# Changing a nanobody against a ChrR-like cupin domain

The surface this nanobody covers is a patch of strands and neighboring loops, with both hydrophobic and polar side chains, on a ChrR-like cupin domain-containing protein from Piscirickettsiaceae. All structures and effects here come from computation rather than experiment.

Target sequence: MFVIKSEDNEYVESGIDGISQSSLWDNGTNGGTSLVRLKANAYFPSHSHPGWEQAYVLAGTINVGNVTLNKGDYLFAEPGDIHDARALEDTELLVFTEKGIELLENS

Starting nanobody: QVQLVESGGGVVQPGRSLRLSCAASGSLSGIVEVGWYRQAPGKQRELVASIYIALGTINYADSVKGRFTISRDNSKNTMYLQMNSLKPEDTAVYYCYAPQPVTEYNFLGLTRRYWGQGTQVTVSS

Predicted structure:
């Protein structure tokens, strides 16, 4: 068992404008658990999922593909899913990926 | 920038062996998985073997299990594919690949795939 107190979260830039994360756990297979912050109107480009992904909306509102998620909503993305995302306001997510995600080239 | 260069391909008779090498140049910081794909004429590119570096987990396509072995030499930034008991069905261009982090901070395991130029393996009499 280990614990990370909320005051100890360290957000780092993702390389995607307006998006940062605080890593909580690395699962050893290119996945893990993170807190993700998106500024209003931040855009996460289309990406594929080698494993599953889980996301929970802690605050704000975000479009994921064709679906709008609000505070308290939960998303499960199956292996092979492809989607993008756009924050409609300042948004915070708890995200868990099994095997990371891969940015699509030339799409 | 990372470049991948395959070598070791050639023409061999059925039942013989080849060892492919994949040399990486440039910054390899944050590489989490490496592997081999192949593409036979008129077919889609298919996974042959891969290794997750942190856990050492290795995956093989069913068609090569027991015949092919993937390995790494960390001191040389080189990955190998030992191909034993080669069959005509193994004839293909072999590509190494490395999904790499988009930034030095491996955001959600976000990667971009880098490919080599390929090395031809031909198994025929």
């Amino acid at each position: 068992m280990f614990v990370i107190k909320s005051e100890d979260n360290e957000y780092v830039e993702s390389g995607i404008d307006g998006i940062s994360q605080s890593s909580l756990w690395d699962n050893g297979t290119n996945g893990g658990t993170s807190l993700v912050r998106l500024k209003a109107n931040a855009y996460f480009p289309s990406h594929s999922h080698p494993g599953w992904e889980q996301a929970y909306v802690l605050a704000g509102t975000i479009n994921v593909g064709n679906v709008t998620l609000n505070k308290g909503d939960y998303l499960f993305a199956e292996p092979g899913d492809i989607h993008d995302a756009r924050a409609l306001e300042d948004t915070e997510l708890l995200v868990f990926t099994e095997k990371g995600i891969e940015l699509l080239e030339n799409s | 920038q990372v470049q991948l260069v395959e070598s070791g391909g050639g023409v061999v008779q059925p039942g013989r062996s080849l060892r492919l090498s994949c040399a990486a140049s440039g910054s390899l910081s944050g590489i989490v998985e490496v592997g081999w794909y192949r593409q036979a004429p008129g077919k889609q590119r298919e996974l042959v073997a891969s290794i997750y570096i942190a856990l050492g987990t290795i995956n093989y396509a069913d068609s090569v299990k027991g015949r092919f072995t993937i390995s790494r030499d960390n001191s040389k930034n080189t990955m190998y594919l030992q191909m034993n008991s080669l069959k005509p069905e193994d004839t293909a261009v072999y590509y190494c690949y490395a999904p790499q982090p988009v930034t030095e901070y491996n955001f959600l395991g976000l990667t971009r795939r880098y490919w080599g130029q390929g090395t031809q393996v031909t198994v025929s009499s």

Numbering runs sequentially along each chain, without an antibody scheme. CDR3 makes most of the starting contacts, while CDR1 and CDR2 rest on the target's Gly28–Asn30 loop. Each mutant is compared with the working design, the best so far.

## N59E + T103E

What happens with a new glutamate in both CDR2 and CDR3?

Prediction: The effect is positive, and this becomes the working design. Binder position 59, previously without steady contact, forms a salt bridge with target Lys99 despite the nearby Glu98. Binder position 103 leaves target Ser14, which now pairs backbones with binder Asn106, and binder Tyr105 shifts from target Val12 to Gly15 and Ile16. The salt bridge plausibly helps, but neither change is tested alone.

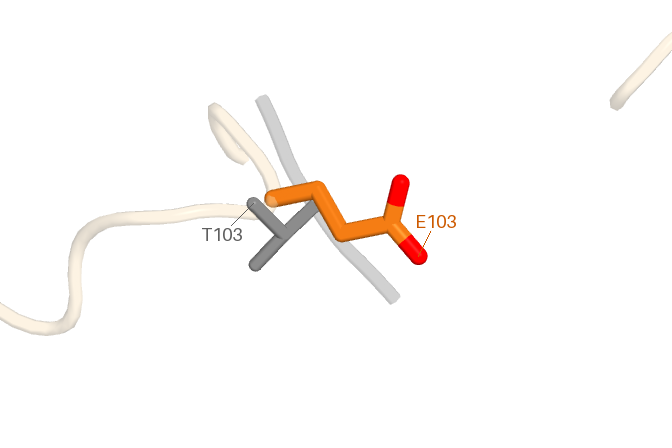
T103E, with no target residue close enough to draw; close-ups show old side chains gray, new ones orange and target residues blue. These views use one predicted model apiece and draw its polar contacts as dashes; the text counts only contacts that most of the models share.

## E59N + L108P

How does restoring Asn59 combine with a CDR3 proline?

Prediction: The mutant should bind far worse, and it has no reliable pose. Asparagine lacks the charge that paired with target Lys99. Binder Leu108 lay against target Val95 and Ile101 and made backbone hydrogen bonds to Gln21 and Ile101, whereas proline has no backbone NH to donate. Either change could be responsible.

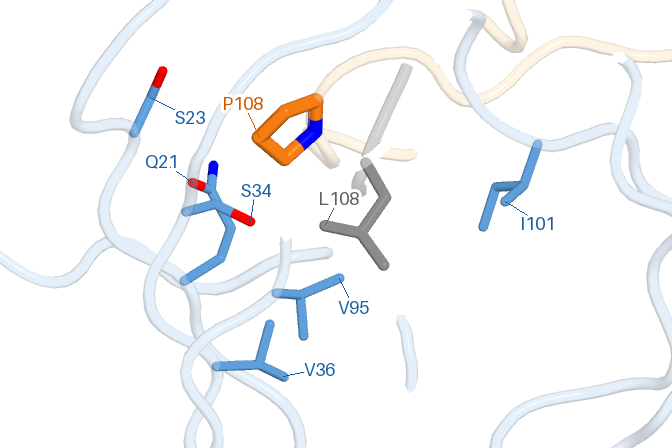
L108P near target Gln21, Val95 and Ile101.

## Y105N + G109D

Can CDR3 take two more polar side chains?

Prediction: The effect is strongly negative, leaving the binder's placement uncertain. Binder Tyr105 covered target Gly15 and Ile16, and binder Gly109 bonded through its backbone to target Asn30. Losing the ring or crowding the glycine site with a charge might explain it.

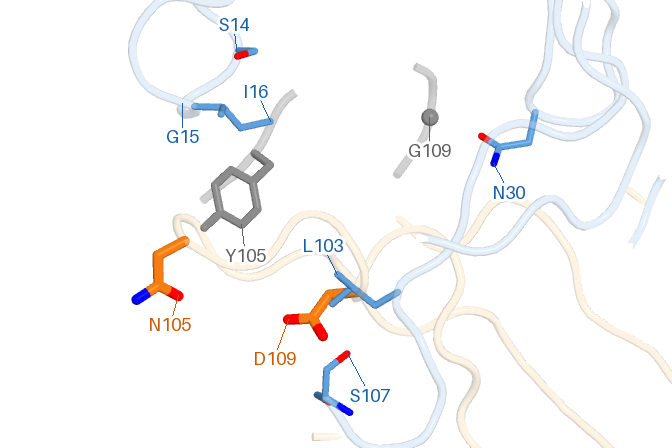
Y105N + G109D overlaid on the earlier pose, near target Gly15, Ile16 and Asn30.

## V32A + Y52H

What do smaller residues in CDR1 and CDR2 do?

Prediction: This mutant is expected to bind far worse. Binder Ala32 only grazes target Asn30, where valine fitted closely. Binder His52 keeps tyrosine's contact with target Thr29 but not with Lys99, and the Glu59 salt bridge disappears. Together, the smaller side chains seem to loosen this edge.

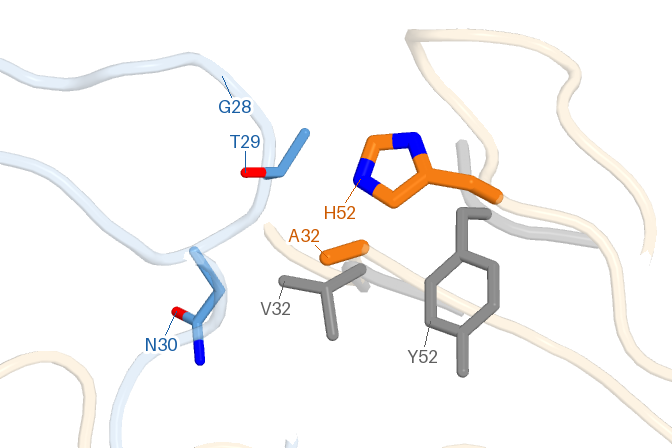
V32A + Y52H beside target Gly28, Thr29 and Asn30.

## N106R + L108P

How does the CDR3 proline fare alongside an arginine?

Prediction: The effect is negative. Binder Arg106 keeps the backbone pairing with target Ser14 and adds a backbone bond to Gln21. Binder Pro108 touches target Gln21 but loses leucine's hydrogen bonds and hydrophobic contacts, while binder Phe107 leaves target Ile16 and Ile19. The lost packing may outweigh the gains.

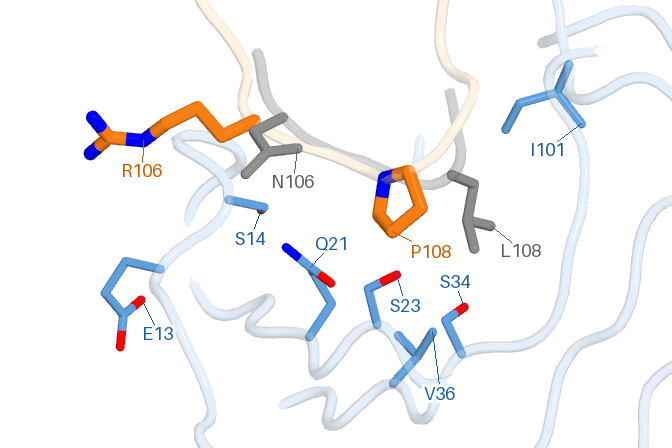
N106R + L108P near target Ser14, Gln21 and Ile101.

## V102T

Does a hydroxyl matter at this CDR3 position?

Prediction: The effect is about neutral, so valine stays. Threonine has a similar branched shape and rests on target Leu103 just as valine does.

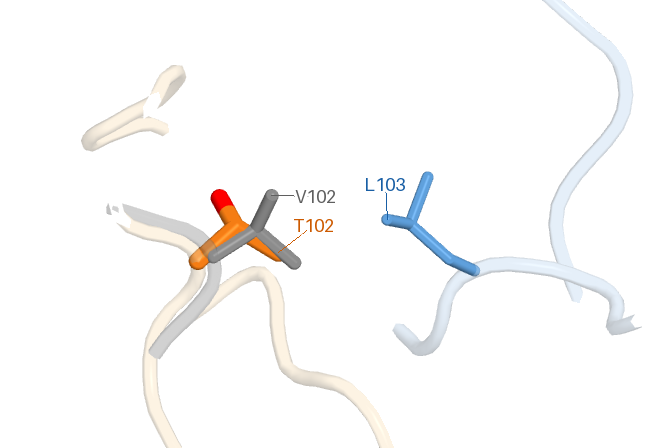
V102T against target Leu103.

## T57I

What does a larger, nonpolar side chain do in CDR2?

Prediction: The mutant should bind better, and it becomes the working design. Binder Thr57 hardly reached target Gly28 and Thr29, but isoleucine settles against both, probably filling a gap over the loop.

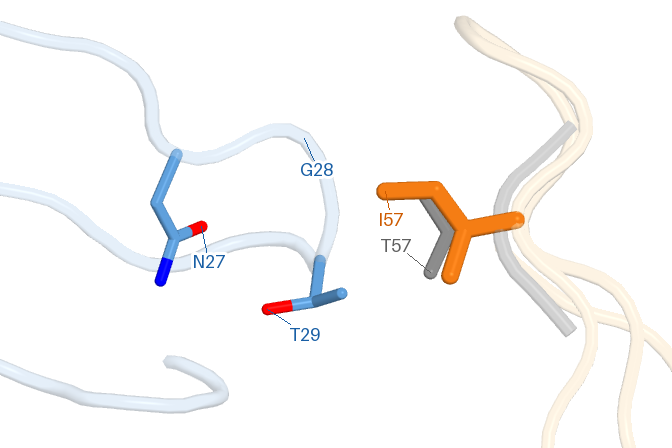
T57I beside target Asn27, Gly28 and Thr29.

## G30S

Can this CDR1 glycine become serine?

Prediction: The effect is negative. Neither residue touches the target steadily, so contacts do not explain the result.

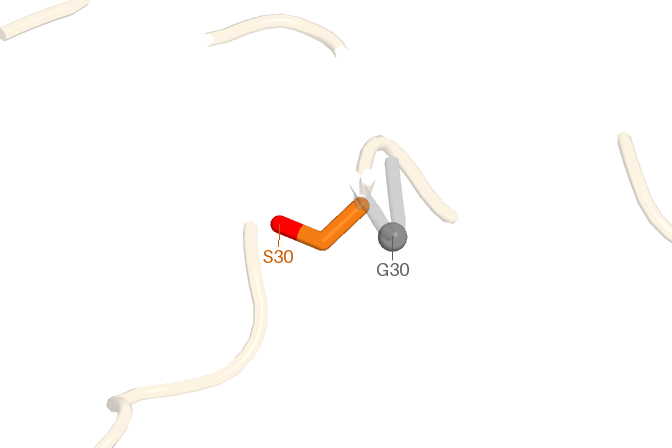
G30S, with no target residue close enough to draw.

## N106D + T111S

Are two conservative CDR3 changes interchangeable with the originals?

Prediction: Computed binding is far worse, with no dependable pose. Binder Asn106 paired backbones with target Ser14, and binder Thr111 with target Ile101 and Leu103. The added charge, or the loss of threonine's strand-favoring branch, could disturb these pairings.

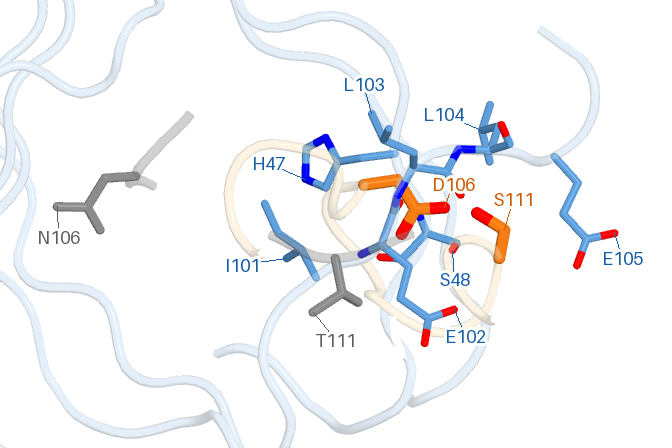
N106D + T111S overlaid on the earlier pose, near target Ile101, Glu102 and Leu103.

## Y105W

What about a larger ring in CDR3?

Prediction: The effect is strongly negative. Tryptophan keeps tyrosine's contacts with target Gly15 and Ile16 and adds Ser14, while binder Ile57 loses target Gly28. The bulk may shift the binder, though the contacts hardly account for so large a drop.

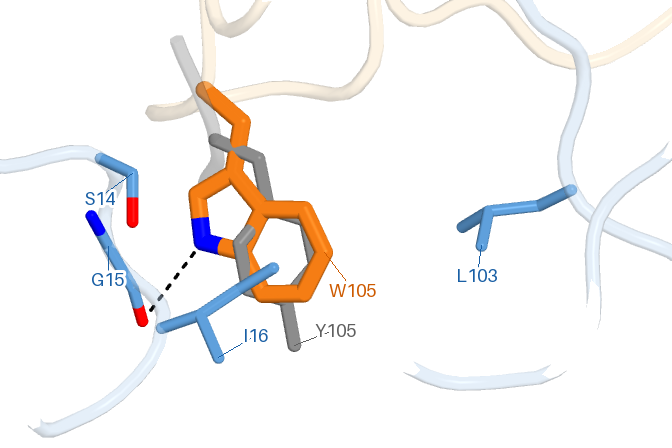
Y105W against target Ser14, Gly15 and Ile16.

## L108Y

How does tyrosine compare with this CDR3 leucine?

Prediction: The mutant is predicted to bind worse. Binder Tyr108 keeps the backbone bond to target Gln21 but leaves Val95 and Ile101. It lies against target Asp26, Asn30 and Gly31, hydrogen bonding to Asp26 and the Gly31 backbone. Binder Gly109 loses its bond to target Asn30. In this setting, the new contacts apparently do not repay the losses.

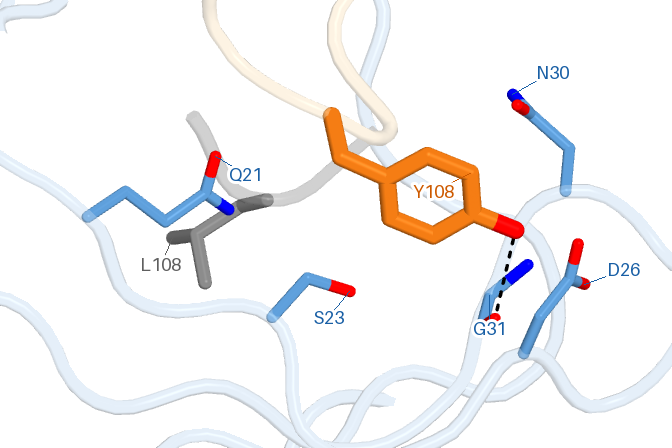
L108Y near target Gln21, Asp26, Asn30 and Gly31.

## Y105T

What if a small polar residue replaces this CDR3 ring?

Prediction: The effect is negative. Threonine hydrogen bonds to the backbone of target Ser14 but gives up the packing on Gly15 and Ile16. Since tryptophan also fares worse, tyrosine's particular size and shape seem to suit this loop.

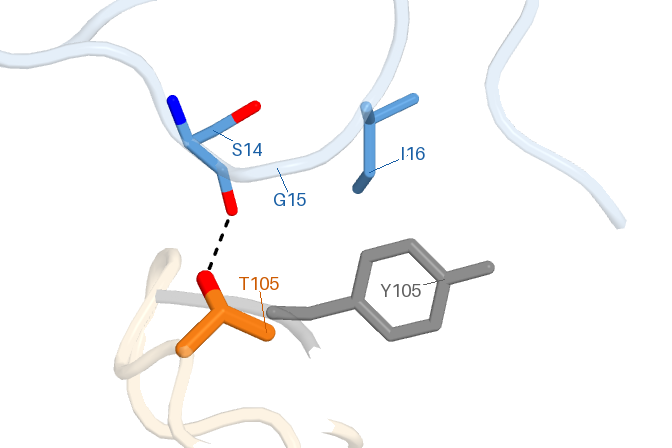
Y105T beside target Ser14, Gly15 and Ile16.

## E59N + F107I

How does Asn59 combine with an isoleucine in CDR3?

Prediction: Modelled binding is far worse, and no trustworthy pose emerges. The binder gives up both its charge partner for target Lys99 and the Phe107 ring, which contacted target Ser14, Ile16, Ile19, Val36, Phe44 and Ile101. The two effects cannot be separated.

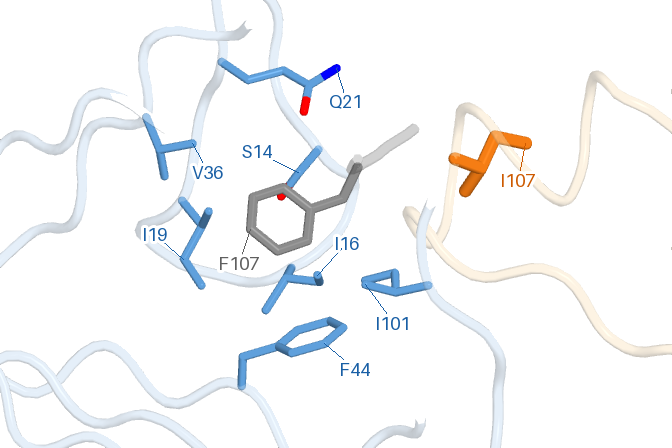
F107I overlaid on the earlier pose, among target Ile16, Ile19, Val36 and Phe44.

## N106R + L108P

How does this pair behave with Ile57 present?

Prediction: The effect is again negative. Binder Arg106 adds its backbone bond to target Gln21, but Pro108 forfeits leucine's hold on target Val95 and Ile101. Binder Phe107 also slips off target Ser14.

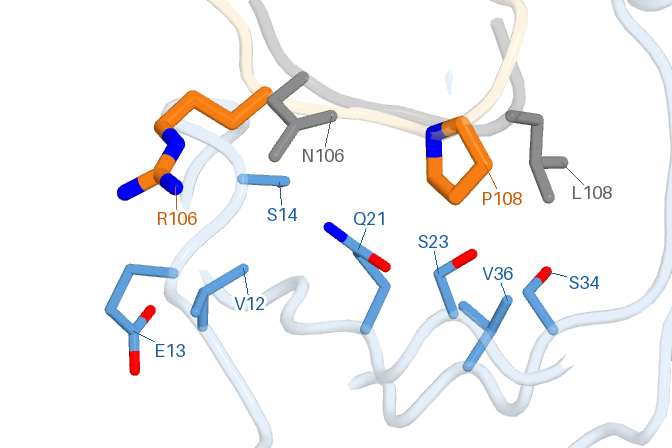
N106R + L108P near target Ser14, Gln21 and Val36.

## N106R + F107I

What happens when Arg106 is paired with Ile107?

Prediction: The mutant should bind far worse. Binder Arg106 preserves the pairing with target Ser14. Binder Ile107 keeps target Ser14, Ile16 and Phe44 but misses Ile19, Val36 and Ile101. An underfilled pocket is a likely cause, although arginine may contribute.

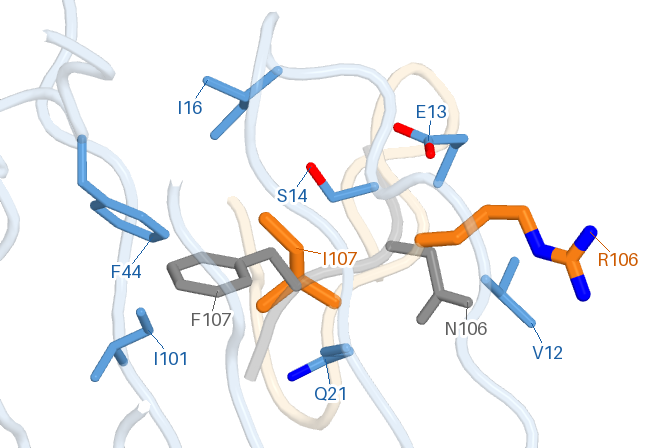
N106R + F107I near target Ser14, Ile16 and Phe44.

## P99T + L108Y

How does Tyr108 fare with a second CDR3 change?

Prediction: The effect is positive, and both changes enter the working design. Binder Tyr108 again trades target Val95 and Ile101 for Asp26, Asn30 and Gly31. Binder Pro99 brushed target Glu102, whereas Thr99 brushes Asn30. Binder Glu33 now hydrogen bonds to target Asn30 and binder Tyr52 leans on it, although the Gly109 bond to it and the Arg113 salt bridge to target Glu102 are lost.

L108Y alone was unfavorable, so P99T makes the difference here, perhaps by letting the binder settle around target Asn30. P99T alone is untested.

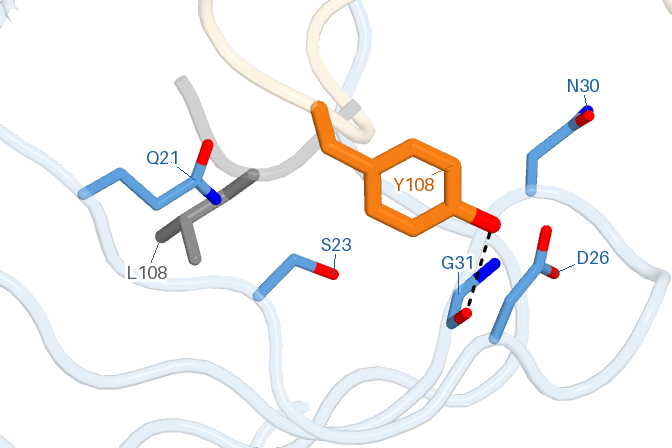
L108Y near target Asp26, Asn30 and Gly31.

## L110I

Does the branching of this CDR3 side chain matter?

Prediction: Binding is expected to be worse. Isoleucine touches the same target residues, Phe44, Ile101 and Leu103, and the binder's Arg113 salt bridge even returns. The contacts leave the decline unexplained, though leucine's shape may fit better.

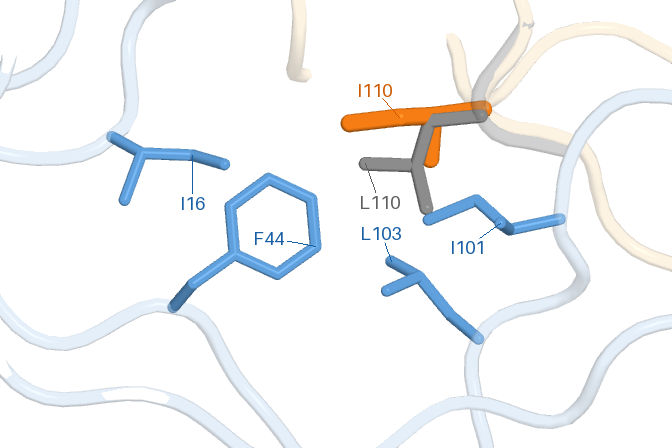
L110I among target Phe44, Ile101 and Leu103.

## I57N + G109H

What do a CDR2 asparagine and a CDR3 histidine do together?

Prediction: The effect is negative. Binder Asn57 swaps packing on target Gly28 and Thr29 for a hydrogen bond to the Gly28 backbone. Binder His109 keeps glycine's pairing with target Ile101 and reaches Asp26, Asn30 and Gly31, while binder Tyr108 loses the last two. The rings may compete for one site, but neither change is isolated.

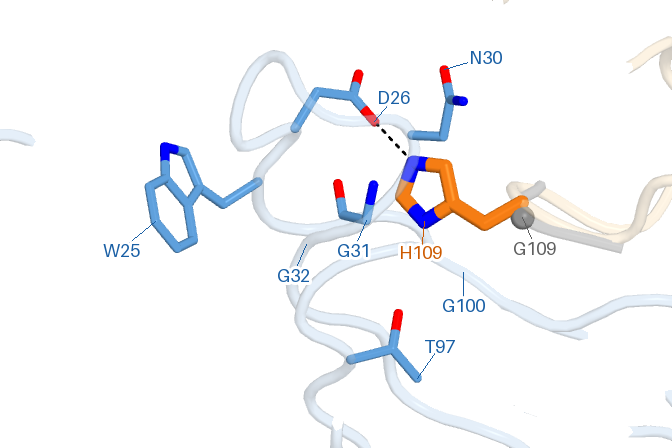
G109H near target Asp26, Asn30 and Gly31.

## The resulting design

The best design carries T57I + N59E + P99T + T103E + L108Y. It is predicted to bind far better than the start, with a confidently modelled interface.

Final nanobody: QVQLVESGGGVVQPGRSLRLSCAASGSLSGIVEVGWYRQAPGKQRELVASIYIALGIIEYADSVKGRFTISRDNSKNTMYLQMNSLKPEDTAVYYCYATQPVEEYNFYGLTRRYWGQGTQVTVSS

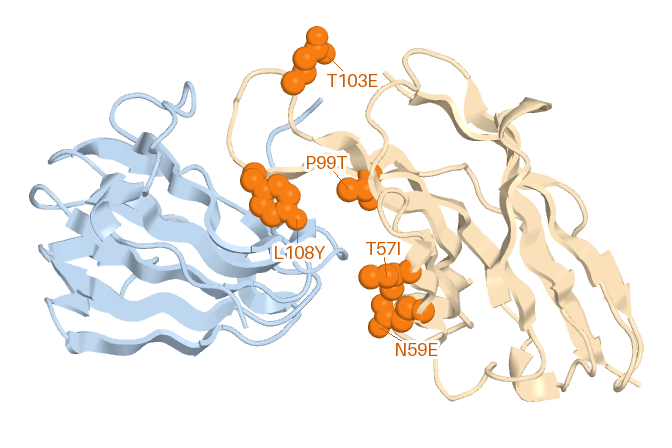
The final complex, with the target pale blue, the binder pale orange and side chains that differ from the start as orange spheres.

## What this target wants

The predictions favor a CDR3 that pairs backbones with the target: Asn106 with target Ser14, and Gly109 and Thr111 with the Ile101–Leu103 strand. They favor binder Phe107 in the pocket of target Ile19, Val36 and Phe44, Leu110 against target Phe44, Ile101 and Leu103, and Tyr105 over target Gly15 and Ile16. Tyr108 suits target Asp26 and Gly31 when accompanied by Thr99.

Around the target's Gly28–Asn30 loop, the preference is for close packing by binder Val32, Tyr52 and Ile57. An acidic residue at binder position 59 complements target Lys99, and binder position 102 accepts valine or threonine.

The predictions argue against resizing binder Tyr105, rebranching Leu110 or replacing Gly30 with serine. Proline at 108, isoleucine at 107 and side chains at 109 also look unfavorable, though each is seen only in combination. Extra contacts alone do not ensure better predicted binding.